# Designing a minibinder for a Collinsella zinc ribbon protein

The target is a C4-type zinc ribbon domain-containing protein from Collinsella.

Target sequence: MAFLSGRGDSMTPAAILMKMQELDLALDRDEQTLRELPALKELARKRAAYQKLKSEEARLLGVRKDLEAEIEDLVAEQKATEDEVTITQEDAQRLKDYREVQALEVELSDLAKKLDKIAFSLNDKRRALAEARERETKVSQYTQKFEESLIAEAQATKEAATEVQERVASARREREACAANIDEGLLQRYTASVRAHHGIGVEVLHGDTPSVCRMKLTEASLDDLVREGDIATCPYCGRLLLREEPERA

Starting minibinder: SLKEQFRFARRNYSPEERKERALRLLAAPADDMDEEEVLGQIAFFLFLLFSSSDGEDIEKAEAWLDIYD

This is the structural model for those sequences.
């Protein structure tokens, strides 16, 4: 509640309405400035490029891991085949039957061919792995540089917006204080009028003419407004009509 | 809302964790997002990276994020 002292520590409801309208208009301008920051839109575009880089990085990791697993399997197969050669050679030394020895010699020949095929595959896979590692390293280095660029642009964007952000935060605090010091019914009338009139929901009567709609009022209408009190409704446009200029915002 | 997500992240993550999380959010697919949603996520990214512990800095961040809520 407003104090009853003659010091004028509190604003009148009319002064609060004018202040709220000034704050709401300033907020609309500054919030639009934040939405339209060129640097913010540039960051949004770079986000799409960053997503592609991270996706490619993840794909190359998968390619490298698959090649590593294939090589590990081939190495294990090579070891198992080499062990089989050793066992077969030991068996051939113990046999005395020519036909049995000849059968094991055929088996050794087949194992040698298998080892040659494994060695060829290992050579190919190791070459592919070296190429995949090189690509992965290059993409990761580029992605890291891109991240550093994004962070630097983000910092510059935040710095460029600092004054606007400070005005928005300050205006929101003042707006909240205004709303807390006004009757809820009057606040609802203000909110409805602002919505209905594209942000300019309060006007001042200058003589017989409201300051915004500028439709000259009849003497009968002026008499009707006196009965509505200091804050009336404009009979032409429906805005909140302050019958006298508020002393101070 | 973005404002509530920002408050949660400030309470629960270190500055290094917030940086990593911010970059992860930027890498996420945006196929289902319109332009305003993308801009809101970019604003969220900015404040996740650069907010201090000061209440004034939090107030500025929340006022901007409210634009997109």

All structures and binding effects here are model predictions, and experiments might show something different.

1. Q: What do L49Y and K60R do to the starting design? A: The pair is superior by the score and becomes the best design so far. Tyr49 keeps leucine's contact with target Ile151, and Arg60 keeps lysine's salt bridge to target Glu166. Binder Leu26 newly reaches target Leu150, so the larger side chains may subtly improve the fit.

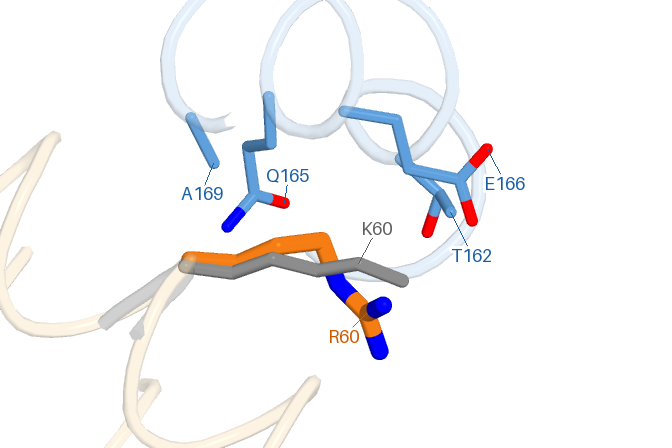
K60R beside target Gln165 and Glu166, with the old side chain gray, the new one orange and target residues blue. Dashes in these pictures mark polar contacts in a single prediction; only those that persist from model to model count as bonds in the text.

2. Q: What about L25A with Y49L? A: The calculation strongly disfavors them. Ala25 retains the backbone hydrogen bond to target Arg47, but Leu49 only grazes target Ile151. Binder Leu23 and Leu26 also lose contacts, suggesting that the smaller side chains loosen this edge of the interface.

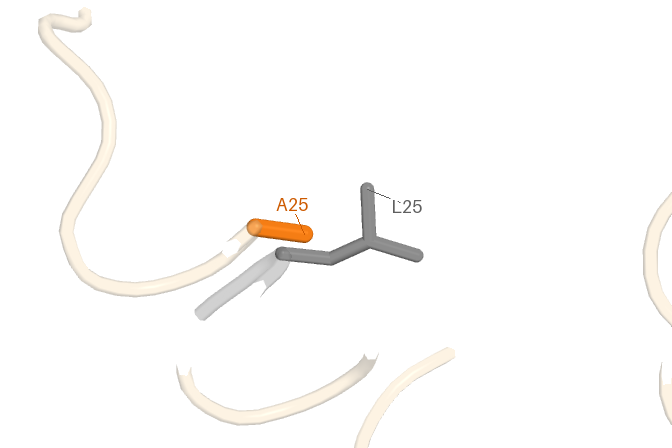
L25A, with no target residue near enough to draw.

3. Q: How do D34S, L46I and Y49L fare? A: This variant is less likely to bind, by the model. Binder position 34 stays off the target, while Ile46 adds target Leu43, Thr157 and Lys158 to leucine's contact with Ala154. Losses elsewhere, including binder Glu59's salt bridge to target Arg173, may outweigh that gain.

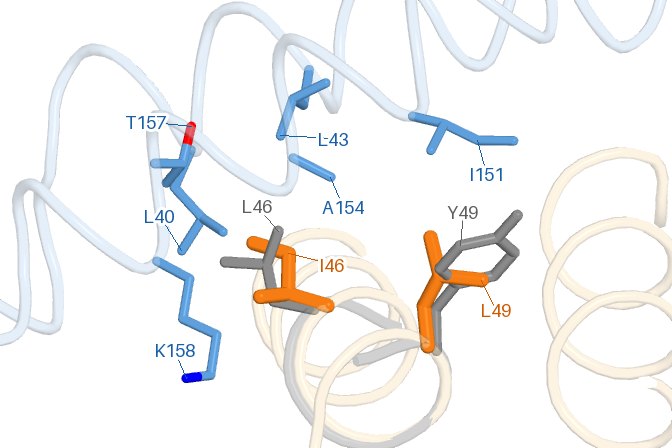
L46I and Y49L near target Ile151, Ala154, Thr157 and Lys158.

4. Q: And L46I alongside A63V and Y68F? A: These are favored by the calculation and carried forward. Ile46 again reaches target Thr157 and Lys158. Val63 gives up a backbone hydrogen bond to target Arg172 but adds contact with Val168. Phe68 settles against target Arg35 and Leu40, which tyrosine only brushed. Fuller nonpolar packing plausibly helps, though no substitution is isolated.

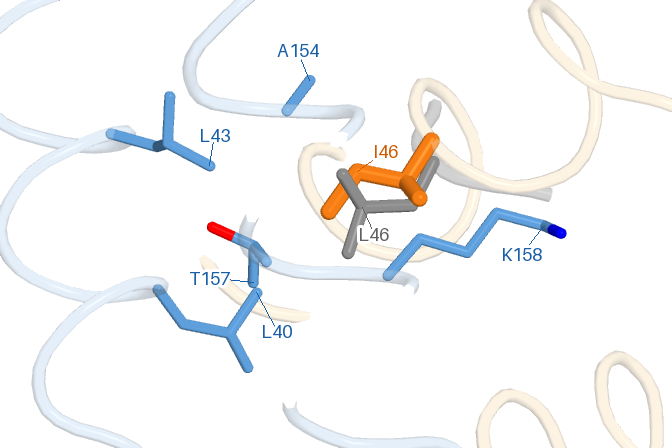
L46I beside target Ala154, Thr157 and Lys158.

5. Q: What happens with I46R and F47H? A: The result is far inferior by the score, and the model cannot place the binder reliably. Ile46 lay against target Ala154, Thr157 and Lys158, and Phe47 against Lys158. Polar replacements probably disrupt that packing, and arginine could repel the lysine.

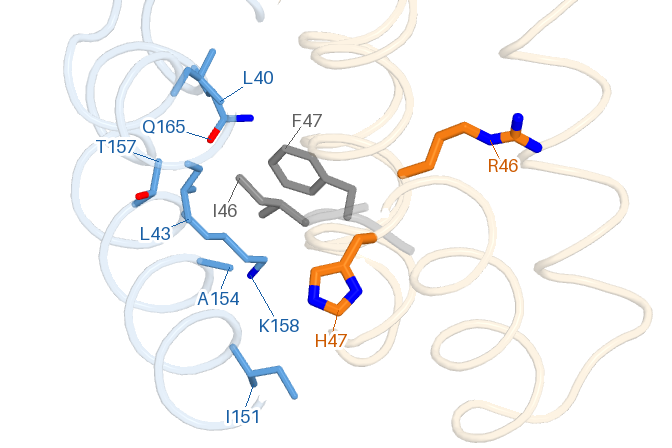
I46R and F47H laid onto the earlier design's pose, near target Ala154, Thr157 and Lys158.

6. Q: Do L25R, E36R and I42V change anything? A: They are about level by the score and are not kept. Val42 preserves isoleucine's contacts with target Leu40, Leu43, Ala44 and Arg47. Arg25 loses the backbone hydrogen bond to target Arg47, and Arg36 the salt bridge to target Arg35, so neither bond seems essential.

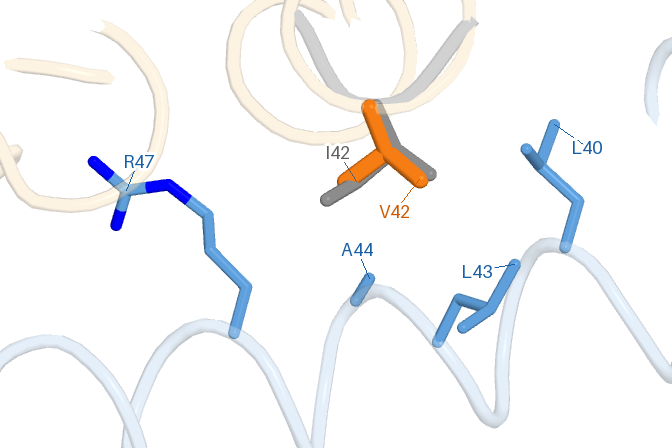
I42V among target Leu40, Leu43, Ala44 and Arg47.

7. Q: What comes of E36Q and F50R? A: Binding is less likely, by the model. Gln36 still touches target Arg35, without the salt bridge. Phe50 covered target Ile151, Ala154, Gln155 and Lys158, whereas Arg50 makes only a backbone hydrogen bond with Lys158. Since step 6 tolerates losing the bridge, the missing ring is the likelier cause.

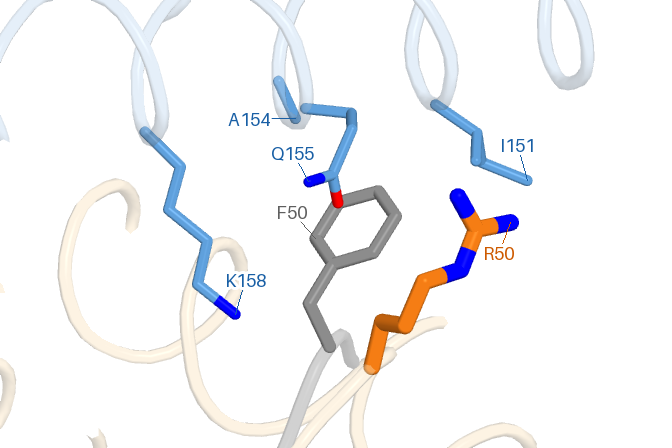
F50R beside target Ile151, Ala154, Gln155 and Lys158.

8. Q: How does the design respond to I46L and Y49L? A: It is heavily disfavored by the calculation. Leu46 holds target Ala154 but lets go of Thr157 and Lys158, perhaps because leucine branches farther from the backbone. Leu49 still meets target Ile151, so contacts alone don't explain why every return to leucine there accompanies a decline.

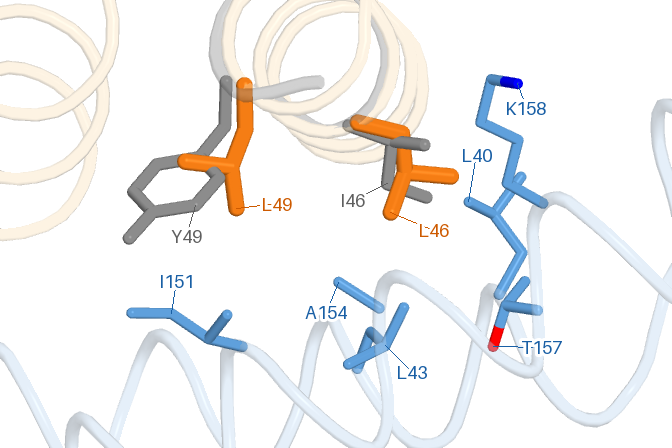
I46L and Y49L near target Ile151, Ala154, Thr157 and Lys158.

9. Q: What is the effect of E35K, D57F and E59D? A: By the score, the trio is much inferior. Binder position 35 had little contact to lose. Phe57, however, cannot replace aspartate's salt bridge to target Lys158, and the shorter Asp59 reaches neither target Ala169 nor Arg173. Losing both charge pairs probably contributes.

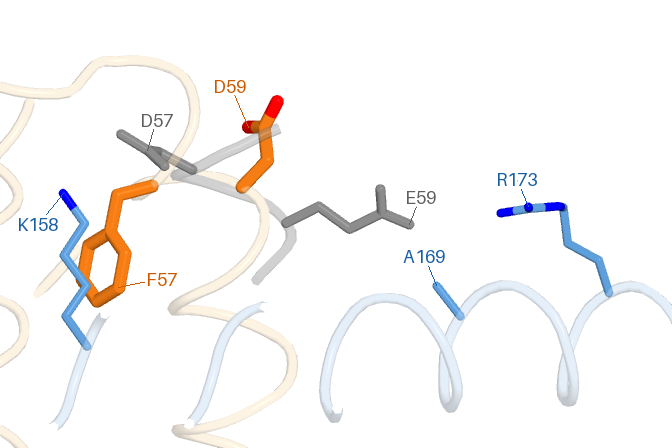
E59D and D57F with target Lys158, Ala169 and Arg173.

10. Q: Where do A27S, E36I and I67V lead? A: The calculation has no real preference, so the best design so far stands. Ser27 lies against target Tyr50 and Lys54, as alanine did. Val67 still meets target Glu31, Leu34 and Arg35, minus a backbone hydrogen bond. Ile36 drops the salt bridge to target Arg35, which again looks dispensable.

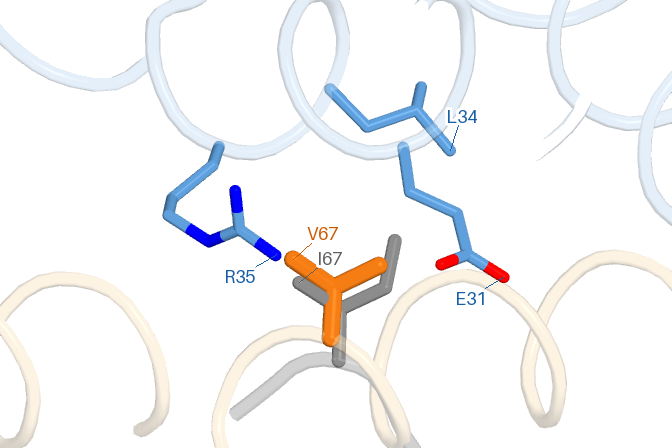
I67V beside target Glu31, Leu34 and Arg35.

11. Q: What about A28N, F50H and V63E? A: The variant is far less likely to bind, by the model, and its placement is uncertain. Ala28 made backbone hydrogen bonds with target Arg47 and Gln51, Phe50 covered the patch around target Ala154, and Val63 met target Val168 and Ala169. Polar groups presumably suit those last two surfaces poorly.

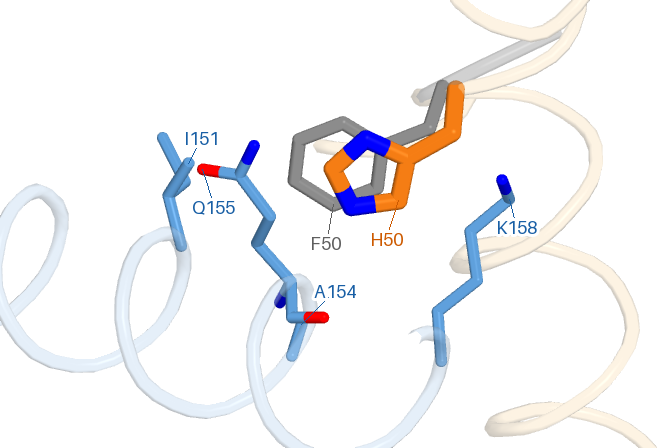
F50H laid onto the earlier design's pose, near target Ile151, Ala154, Gln155 and Lys158.

12. Q: How do P29R and W64N play out? A: They are sharply disfavored by the calculation, which finds no dependable binding arrangement. Pro29 only skimmed target Gln51. Trp64 hydrogen-bonded to the backbone of target Leu34 and nestled among Leu34, Leu37, Leu40, Ala161 and Gln165. Asparagine is too small to fill that space, making it the main suspect.

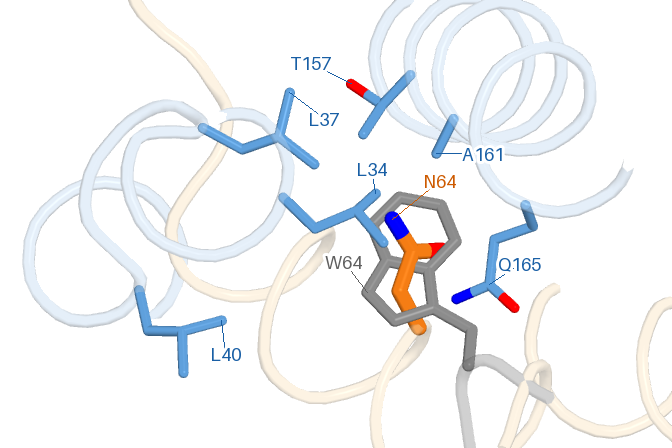
W64N among target Leu34, Leu37, Leu40, Ala161 and Gln165.

13. Q: What follows from R60M, V63F and I67S? A: This combination is inferior by the score. Met60 cannot keep arginine's salt bridge to target Glu166. Phe63 leaves target Val168 and Ala169, perhaps too bulky to fit, and Ser67 loses isoleucine's hold on target Glu31, Leu34 and Arg35.

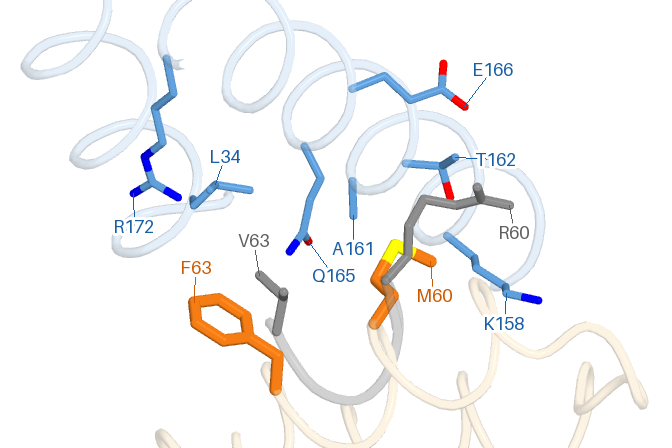
R60M and V63F near target Lys158, Thr162, Gln165 and Glu166.

14. Q: And I42R with F45L? A: The model makes binding much less likely. Arg42 gives up isoleucine's packing around target Leu40 and Leu43 and brings a positive charge near target Arg47, which probably repels it. Leu45 loses phenylalanine's contact with target Ala154.

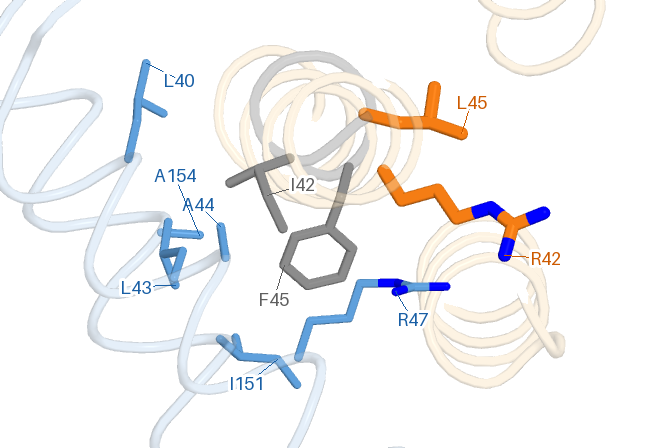
I42R and F45L near target Leu40, Leu43, Arg47 and Ala154.

15. Q: How do A30S, A43V and I67L compare? A: The calculation favors them, giving a new best design so far. Ser30 hydrogen-bonds to target Gln51 and Val43 rests against target Leu40, both of which the alanines hardly reached. Leu67 keeps isoleucine's neighbors but not its backbone hydrogen bond. Binder Gln41 also gains a hydrogen bond to target Arg47. These additions apparently outweigh the losses, including binder Arg60's salt bridge.

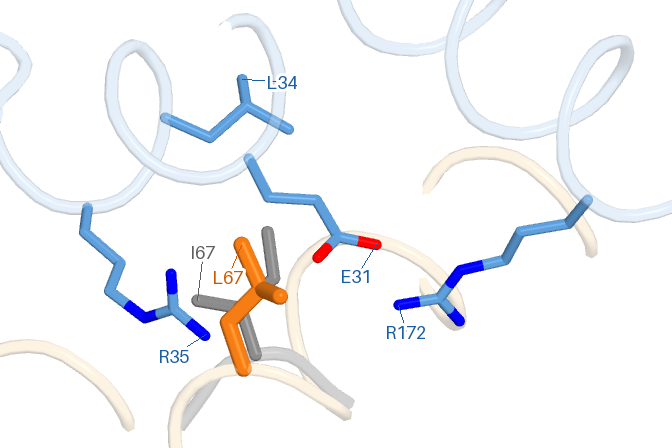
I67L beside target Glu31, Leu34 and Arg35.

16. Q: What do P29T, F47E and F68H bring? A: The variant is about as likely to bind, by the model, and is set aside. Thr29 stays peripheral, and His68 loosens phenylalanine's contact with target Leu40. Glu47 swaps ring packing for a salt bridge to target Lys158 and a hydrogen bond to Gln165, possibly offsetting hydrogen bonds lost elsewhere.

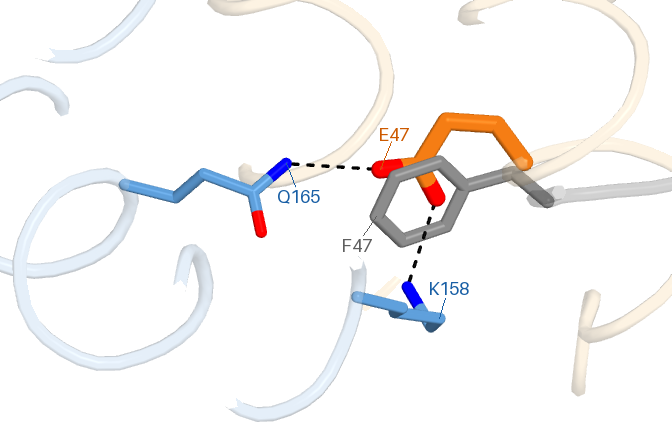
F47E with target Lys158 and Gln165.

17. Q: What happens with I46L, V63A and L67I? A: These reversions are inferior by the score. Leu46 again loses target Thr157 and Lys158, and Ala63 loses target Gln165, Val168 and Ala169. Ile67 regains its backbone hydrogen bond to target Arg35 and two salt bridges return elsewhere, suggesting that packing matters more here than those bonds.

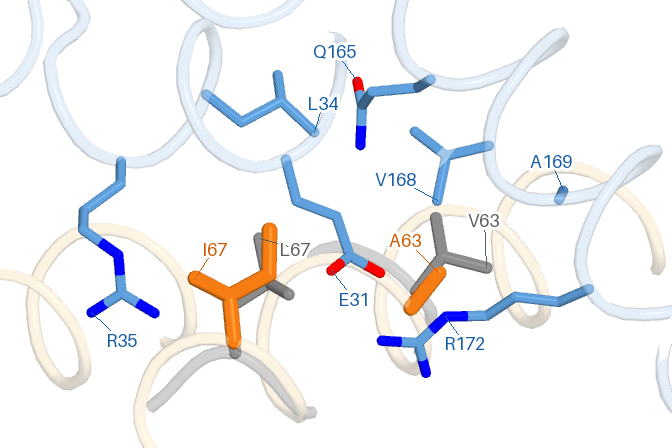
L67I and V63A near target Leu34, Arg35, Val168 and Ala169.

The best design overall comes from step 15 and carries A30S, A43V, L46I, L49Y, K60R, A63V, I67L and Y68F. It is far superior to the start by the score, and its interface is predicted with confidence.

Final sequence: SLKEQFRFARRNYSPEERKERALRLLAAPSDDMDEEEVLGQIVFFIFLYFSSSDGEDIERAEVWLDLFD

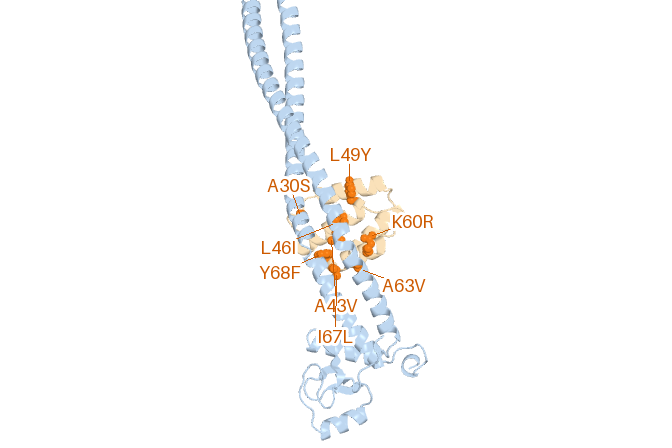
The final complex, with the target pale blue, the binder pale orange and side chains that differ from the start as orange spheres.

So what does this target want? The predictions favor nonpolar packing on two neighboring surfaces, although every step combines substitutions, so individual roles are inferred. Around target Leu34, Leu40 and Leu43, the binder does well with a large aromatic Trp64, isoleucine or valine at 42, and support from Val43, Leu67 and Phe68. Along target Ile151 to Ala169, the model prefers rings at binder positions 45, 49 and 50, and the β-branched Ile46 and Val63.

Polar groups are favored where they find partners: binder Ser30 with target Gln51, binder Asp57 with target Lys158, and binder Glu59 with target Arg173. Binder position 36 appears permissive, and 47 accepts phenylalanine or glutamate. The calculations argue against arginine at binder positions 42, 46 or 50, near the target's positive charges, against shrinking Tyr49 or Trp64, and against bulk or charge at 63.